The target is the bromodomain of human BAZ1A (UniProt Q9NRL2), a subunit of chromatin-remodeling complexes. Its site consists of a long loop, a shorter neighboring loop and the helical turns beside them.

Target sequence: GGVHELSAFEQLVVELVRHDDSWPFLKLVSKIQVPDYYDIIKKPIALNIIREKVNKCEYKLASEFIDDIELMFSNCFEYNPRNTSEAKAGTRLQAFFHIQAQKL

The binder is an antibody Fv, which starts as: VH: QVQLVESGGGVVQPGRSLRLSCAASGFTFSSYAMHWVRQAPGKGLEWVAYISYEGSDKYSVDSVKGRFTISRDNSKNTLFLQMNSLRAEDTAVYYCARIPYYSRGTYFDPWGQGTTVTVSS VL: QSVLTQPPSVSAAPGQKVTISCSGSSSNIGNEYVSWYQQLPGTAPKLLIYENNKRPSGIPDRFSGSKSGTSTTLGITGLQTGDEADYYCATWDDSLSGYVFGGGTKLTVL

In silico complex, binder last:
Amino acid sequence: GGVHELSAFEQLVVELVRHDDSWPFLKLVSKIQVPDYYDIIKKPIALNIIREKVNKCEYKLASEFIDDIELMFSNCFEYNPRNTSEAKAGTRLQAFFHIQAQKL
Amino acid sequence: QVQLVESGGGVVQPGRSLRLSCAASGFTFSSYAMHWVRQAPGKGLEWVAYISYEGSDKYSVDSVKGRFTISRDNSKNTLFLQMNSLRAEDTAVYYCARIPYYSRGTYFDPWGQGTTVTVSS
Amino acid sequence: QSVLTQPPSVSAAPGQKVTISCSGSSSNIGNEYVSWYQQLPGTAPKLLIYENNKRPSGIPDRFSGSKSGTSTTLGITGLQTGDEADYYCATWDDSLSGYVFGGGTKLTVL
């Protein structure tokens, strides 16, 4: 966990945000938009929050950063059935993330 | 069959109040967030208010905030809109509508037939 | 001015095809599902397209939806006089924290 590792986390988050399949993950789900989301998902997380945590140096280990990203995908798959556009986007973005995370 | 039926519209003077009702049938009303959408004469659609399925979260657009209150009675399958301090610009057909909670809240289905509110002196 | 921009009117002859555009931004169409509604004269809006391109049961396949970037398009083929109506696009807008509709497009079948 040094300055070099924090730069790598930031670079990875930027790549995720720029990916075409990032749209379900950019910000926390709105309760107005999805009224039961927070009845089902108890540890909400999104790319904007993860990016802010990188900027504030809140990740001490690469595993903590990876855990938050994986939690984000896990929440998507828990809430959304497999045939939804959200779940399909999550599957593709997670595959992209696994490739990029090899660089950590 | 899934149905929404609005009532309570009418002609009122500015500054007065009206309470709209929306009776729901054919679905488990208490499982769905509910909405009001209005349409001024000759104009487009405007989303006005939202209430969560348990009734604890509410939202209304800035133009009606503080004047309109959305509410529901799940035991009677009824949605309400209390409209206070009515203004001429509130003149519209008012529709109640449902959004299926499963998808990211992207569409209204069904809509009621609407009830007309006219605010004029 | 509407957050979502639609042409005020379009027209075409029976049997022809028409498209209705709806332009928004990254705060709405770019990152959110789009729906389309048909409003026949004197009636309530009716869902026509949801999740960008899906049709609910009972909507014929001559109605189609598509989305590219921050724009969406409703396509109608085999136009019929009964298709004369106002058409609205709708989506969530994250910056406003609310649902927004286009200004509507009046379709005339000549």

HC and LC mark the binder's heavy and light chains, and numbering runs sequentially along each chain shown. All structures and binding effects here are computed, and none has been tested by experiment.

In the starting model, HC Trp47, Tyr50 and Tyr59 and LC Trp92 surround target Ile32. HC Asp57 and LC Asp94 form salt bridges with target Lys31 and Lys27, respectively, while HC Arg104 lies against target Val34 and Glu86. Each mutant is built on and compared with the parent sequence, the best design so far.

## Mutant 1

With HC Y50V/I99K, the binder is predicted to grip the target far worse. In the parent, HC Tyr50 of CDR-H2 rests on target Ile32 and hydrogen-bonds to the backbone of target Lys31, while HC Ile99 of CDR-H3 has no stable contact. The mutant cannot be placed reliably, so its contacts cannot show which swap is responsible. Both are dropped.

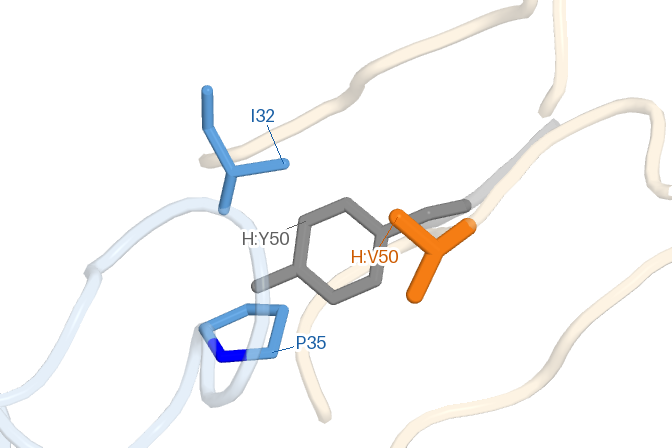
HC Y50V near target Ile32 and Pro35, with the old binder overlaid on the new pose, the old side chain gray, the new one orange and target residues blue. Dashes in these pictures mark polar contacts in a single prediction; the description keeps to bonds found in a majority of the models.

## Mutant 2

The complex bearing HC Y50I is likely tighter than the parent's. Ile50 gives up the tyrosine's contacts and sits against target Pro35, as does HC Ser52, while HC Arg104 gains a hydrogen bond to the backbone of target Pro24. A branched hydrocarbon plausibly suits the nonpolar proline ring and lets the interface resettle. This becomes the parent sequence.

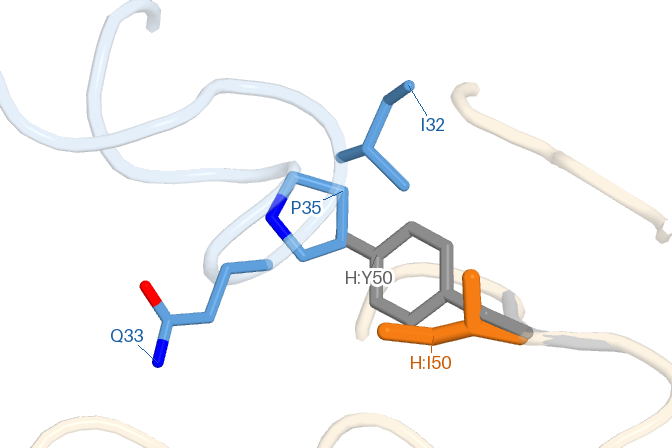
HC Y50I near target Ile32, Gln33 and Pro35, with the old binder overlaid on the new pose.

## Mutant 3

Applied to the parent sequence, HC I50V/S56R is predicted to be binding-neutral. Val50 still meets target Pro35, and HC position 56, previously unengaged, gains a salt bridge to target Asp39. The new charge pair may offset a smaller hydrophobic side chain, though neither effect is isolated. The parent stays.

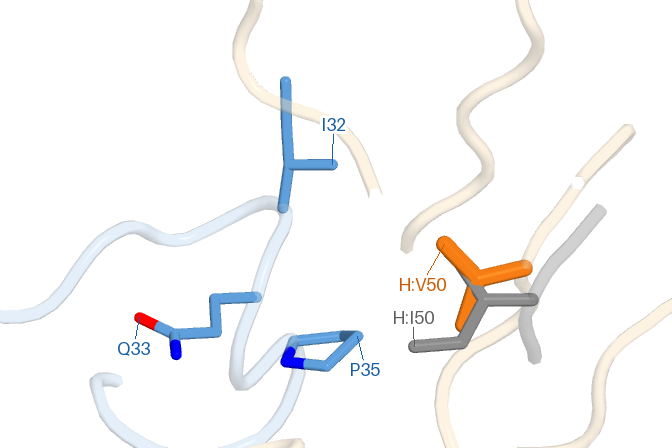
HC I50V beside target Ile32, Gln33 and Pro35.

## Mutant 4

With HC I50V/Y102L, the modeled grip weakens. Val50 only grazes target Ile32 and Pro35. In CDR-H3, Leu102 trades the tyrosine's faint contact with target Thr84 and Glu86 for a backbone hydrogen bond to target Tyr79, and HC Arg104 stops resting against Glu86. Poorer packing may outweigh the added hydrogen bonding. Neither swap is kept.

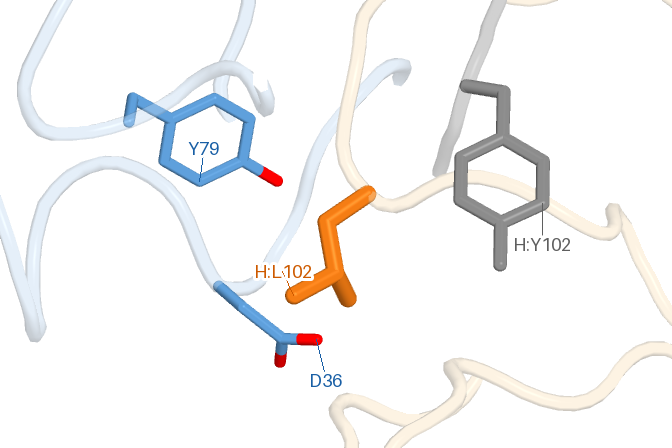
HC Y102L near target Asp36 and Tyr79, with the old binder overlaid on the new pose.

## Mutant 5

The complex bearing HC I50V/S56K is likely about as tight as the parent's. Lys56 reaches target Asp39 with a salt bridge that serine could not make, and Val50 stays on target Pro35. Lysine and arginine look interchangeable in this pairing, and the parent is unchanged.

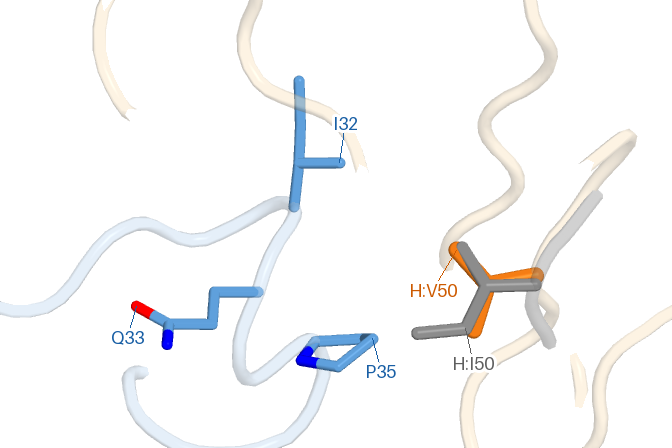
HC I50V with target Ile32, Gln33 and Pro35.

## Mutant 6

HC I50V with LC D94E is predicted to disfavor binding. Val50 retains its contact with target Pro35. In CDR-L3, Glu94 keeps the salt bridge to target Lys27 but loses the aspartate's close packing there. The longer acid, the shorter hydrophobic residue or both may fit less snugly. Both are discarded.

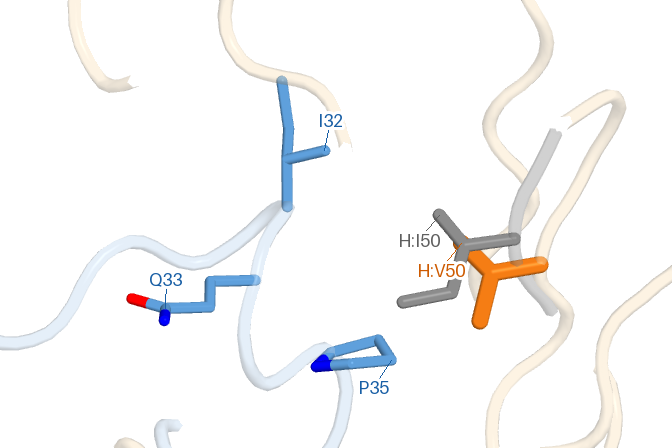
HC I50V alongside target Ile32, Gln33 and Pro35.

## Mutant 7

With HC S56K and LC Y33F, the binder is expected to grip better. Lys56 again pairs with target Asp39, this time with HC Ile50 in place. In CDR-L1, Phe33 preserves the ring contact with target Trp23 and, lacking the hydroxyl, also settles against target Ser85. Either swap could supply the gain, and both enter the parent sequence.

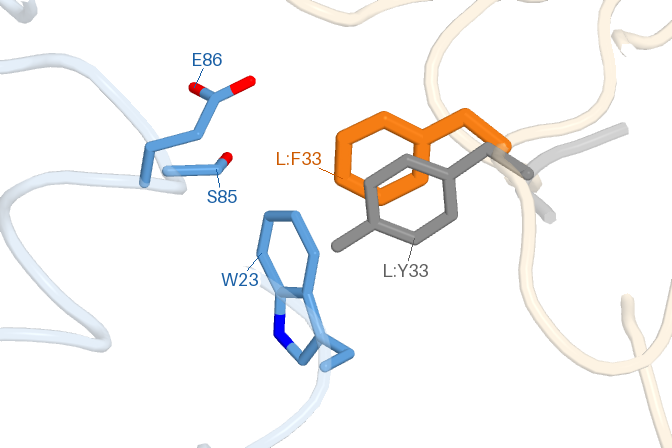
LC Y33F beside target Trp23, Ser85 and Glu86.

## Mutant 8

The complex bearing HC G105A and LC E32H/S97D/G98A is likely no tighter or looser than the parent's. HC Ala105 exchanges a marginal contact with target Glu86 for a backbone hydrogen bond to target Gln33. LC Asp97 closes on target Ile32, while LC His32 stays peripheral and LC Ala98 unengaged. HC Tyr102 leaves target Pro81, perhaps canceling the gains. Nothing carries forward.

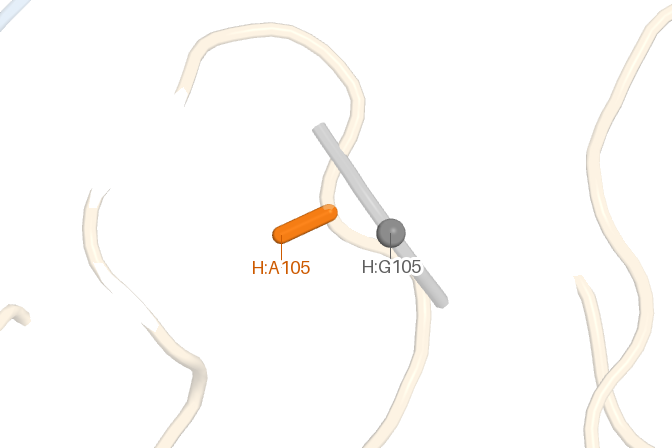
HC G105A, with no target residue near enough to draw.

## Mutant 9

Applied to the parent sequence, HC D57E/I99K with LC S97D is computed to be neutral. HC Glu57 keeps the salt bridge to target Lys31 and escapes the like charge of target Asp36, but remains near Asp39. It and HC Lys99 now touch target Pro35, and LC Asp97 meets target Ile32. HC Tyr53 loses its backbone hydrogen bond to Asp36, so this may be an even trade. The parent stands.

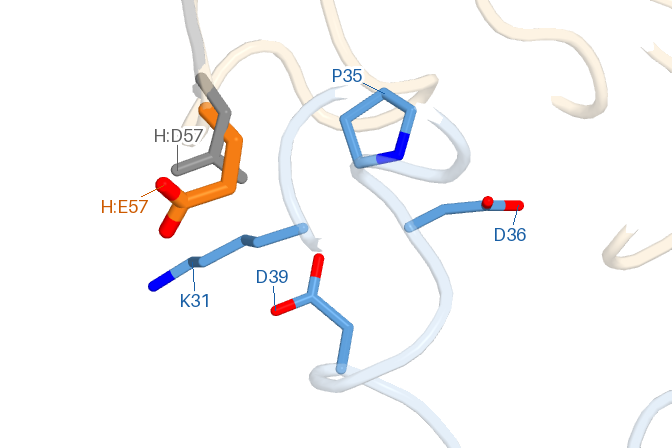
HC D57E among target Lys31, Pro35, Asp36 and Asp39.

## Mutant 10

With HC E54S and LC E32N/S97D/G98A, the predicted grip is about the same. HC Ser54 removes an acid near target Asp39, and LC Asp97 hydrogen-bonds to target Ser30 while leaning on Ile32. LC Asn32 and Ala98 make no lasting contact. Lost hydrogen bonds to target Asp36 and Gln33 may balance the eased repulsion. The swaps are set aside.

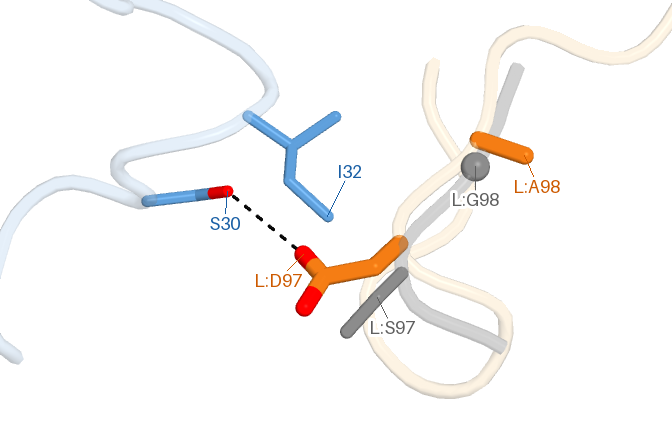
LC S97D/G98A near target Ser30 and Ile32.

## Mutant 11

The complex bearing HC S103R and LC S97D is likely slightly looser than the parent's. Where HC Ser103 only skims target Glu86, arginine spreads across target Pro24, Val29, Val34, Tyr79 and Glu86 and hydrogen-bonds to the Pro24 backbone. LC Asp97 again engages target Ser30 and Ile32. Burying a charge among largely nonpolar residues may cost more than the contacts return. The parent is retained.

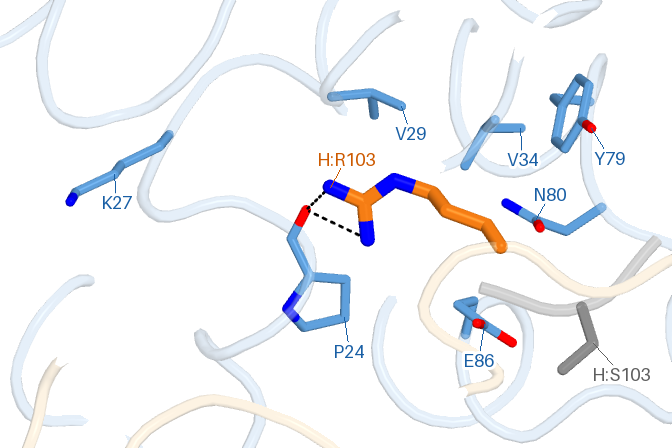
HC S103R among target Pro24, Lys27, Val29, Val34, Tyr79, Asn80 and Glu86.

## Mutant 12

LC S97D alone is predicted to be binding-neutral. Aspartate firms up serine's glancing contact with target Ile32 and hydrogen-bonds to target Ser30, but HC contacts with target Asp36, Pro81 and Glu86 are lost. The swap is not adopted here. Its neutrality points to HC S103R as the source of the slight decline in mutant 11.

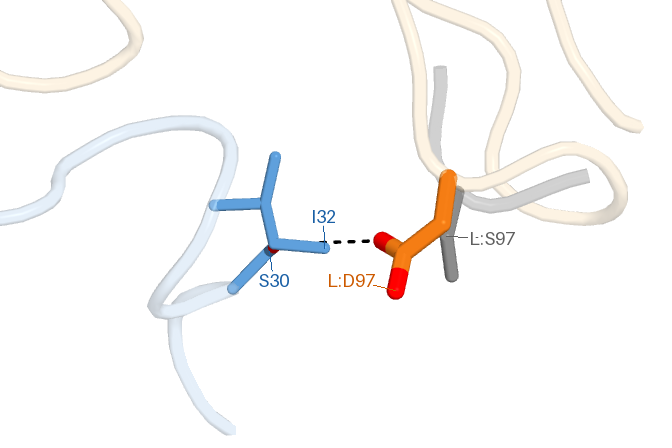
LC S97D beside target Ser30 and Ile32.

## Mutant 13

With HC Y101S/G105A and LC G98A, the modeled grip improves. The swapped residues contribute little contact: HC Ser101 newly brushes target Tyr79, HC Ala105 shifts a faint contact from target Glu86 to Gln33, and LC Ala98 remains unengaged. However, HC Ser103 now lies against target Tyr37 and hydrogen-bonds through its backbone to target Asn80, suggesting a better-seated CDR-H3. All three swaps join the parent sequence.

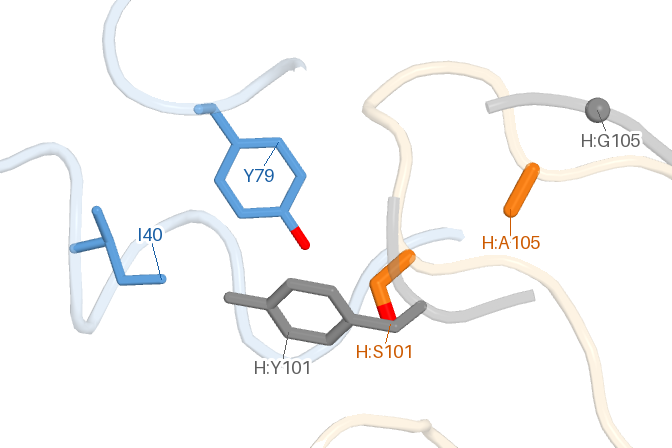
HC Y101S/G105A near target Ile40 and Tyr79.

## Mutant 14

The complex bearing HC I99K and LC E32H is likely as tight as the parent's. HC Lys99 reaches target Val34, which isoleucine did not, and LC His32, like the glutamate, only brushes target Gln33. HC Lys56 loses its salt bridge to target Asp39 as HC Glu54 approaches that acid, possibly offsetting the new contact. The parent stays.

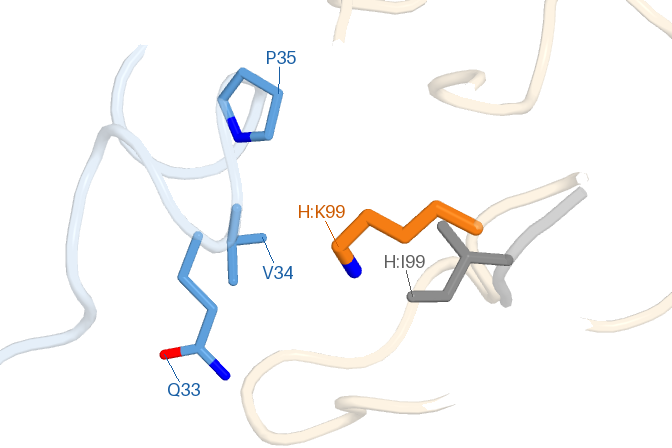
HC I99K beside target Gln33, Val34 and Pro35.

## Mutant 15

Applied to the parent sequence, HC Y53N is expected to be neutral. Asparagine still touches and hydrogen-bonds to target Asp36, but lacks the tyrosine's bond to target Tyr79. The bridge from HC Lys56 to target Asp39 also disappears, so neither lost contact seems essential here. Tyrosine is retained.

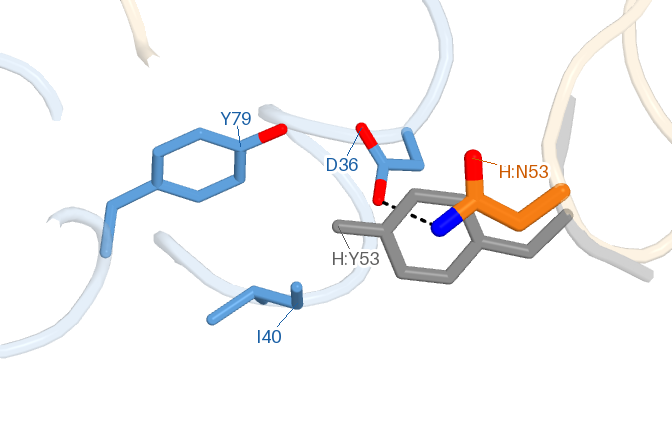
HC Y53N near target Asp36, Ile40 and Tyr79.

## Mutant 16

With HC E54S/I99K, the binder is predicted to grip worse. Ser54 replaces a faint contact with target Asp36 by a hydrogen bond to target Asp39, and Lys99 meets target Val34. Meanwhile, HC Lys56 and Asp57 lose their salt bridges to target Asp39 and Lys31, which suggests that CDR-H2 sits less well. Both swaps are dropped.

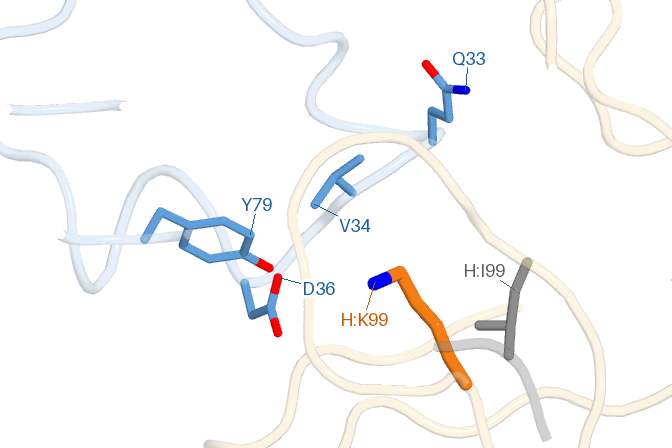
HC I99K with target Gln33, Val34, Asp36 and Tyr79.

## Mutant 17

The complex bearing HC I99K alone is likely looser than the parent's. Lysine merely skims target Gln33, Val34 and Pro35, while HC Lys56, Tyr102 and Ser103 lose contacts with target Asp39, Thr84 and Tyr37, respectively. Although HC Ile99 has no stable target contact, it may support the loops that do, with companion swaps masking its loss in mutants 9 and 14. Isoleucine stays.

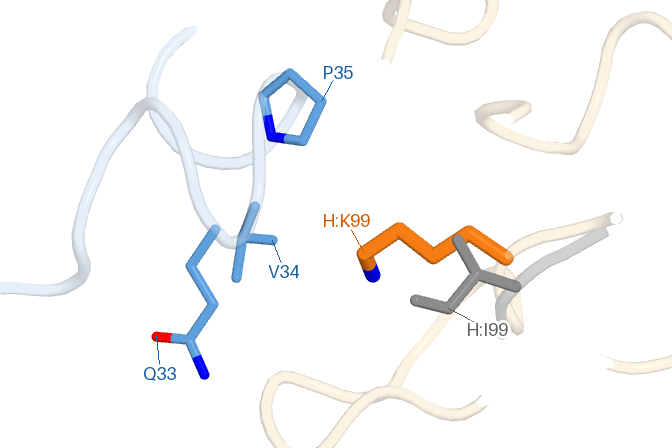
HC I99K near target Gln33, Val34 and Pro35.

## Mutant 18

Applied to the parent sequence, LC E32H/S97D is predicted to favor binding. Asp97 presses against target Ile32, which serine only grazed, and His32 remains marginal at target Gln33. HC Arg104 gains packing with target Pro24, and LC Tyr99 trades a hydrogen bond for packing at Gln33. Both swaps also appeared in neutral mutants, and the contacts do not clearly explain the difference. The pair is carried forward.

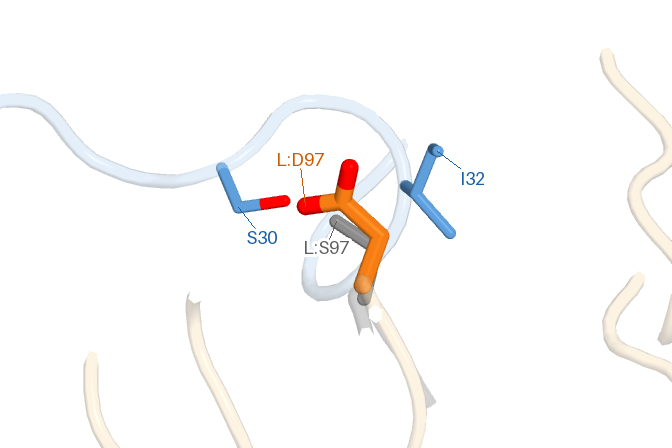
LC S97D against target Ser30 and Ile32.

## The resulting design

Mutant 18 is the best design overall and is predicted to bind far better than the start. It carries HC Y50I/S56K/Y101S/G105A and LC E32H/Y33F/S97D.

Final sequence: VH: QVQLVESGGGVVQPGRSLRLSCAASGFTFSSYAMHWVRQAPGKGLEWVAIISYEGKDKYSVDSVKGRFTISRDNSKNTLFLQMNSLRAEDTAVYYCARIPSYSRATYFDPWGQGTTVTVSS VL: QSVLTQPPSVSAAPGQKVTISCSGSSSNIGNHFVSWYQQLPGTAPKLLIYENNKRPSGIPDRFSGSKSGTSTTLGITGLQTGDEADYYCATWDDSLDAYVFGGGTKLTVL

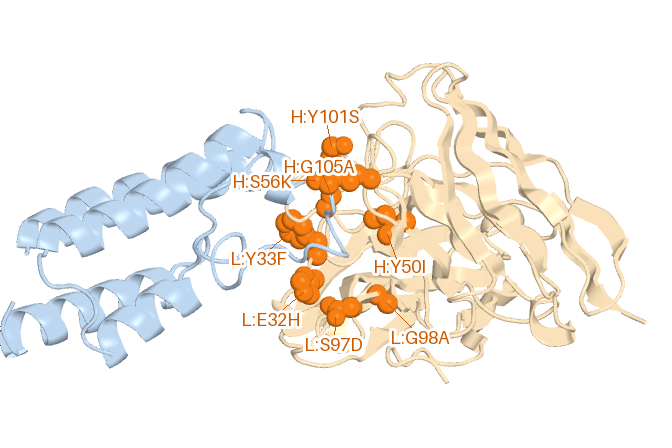
The whole final complex, with the target pale blue, the binder pale orange and side chains that differ from the start as orange spheres.

## What the target wants

The predictions favor nonpolar cover for the target's long loop. Isoleucine at HC 50, against target Pro35, is the only gain traced to a single swap. Aromatics at HC 59, LC 92 and LC 99 cover target Ile32 and Gln33, and LC Phe33 meets target Trp23. Acids at HC 57 and LC 94 pair with target Lys31 and Lys27. Lysine at HC 56 may help near target Asp39, although that bridge is not a steady part of the final interface.

In CDR-H3, the favored arrangement places HC Tyr102 on target Pro81 and Thr84, the small HC Ser103 against target Tyr37, Tyr79 and Asn80, and HC Arg104 across target Trp23, Pro24, Val29 and Glu86. Small residues at HC 101, HC 105 and LC 98 are supported only as a set, as is LC His32 with Asp97.

The predictions argue against lysine at HC 99 and, more mildly, arginine at HC 103. No mutant with valine at HC 50 improves on its parent, and HC Leu102 and LC Glu94 are suspect but were tried only alongside it. Added contacts often bring no predicted gain, so each swap is best judged together with what it displaces.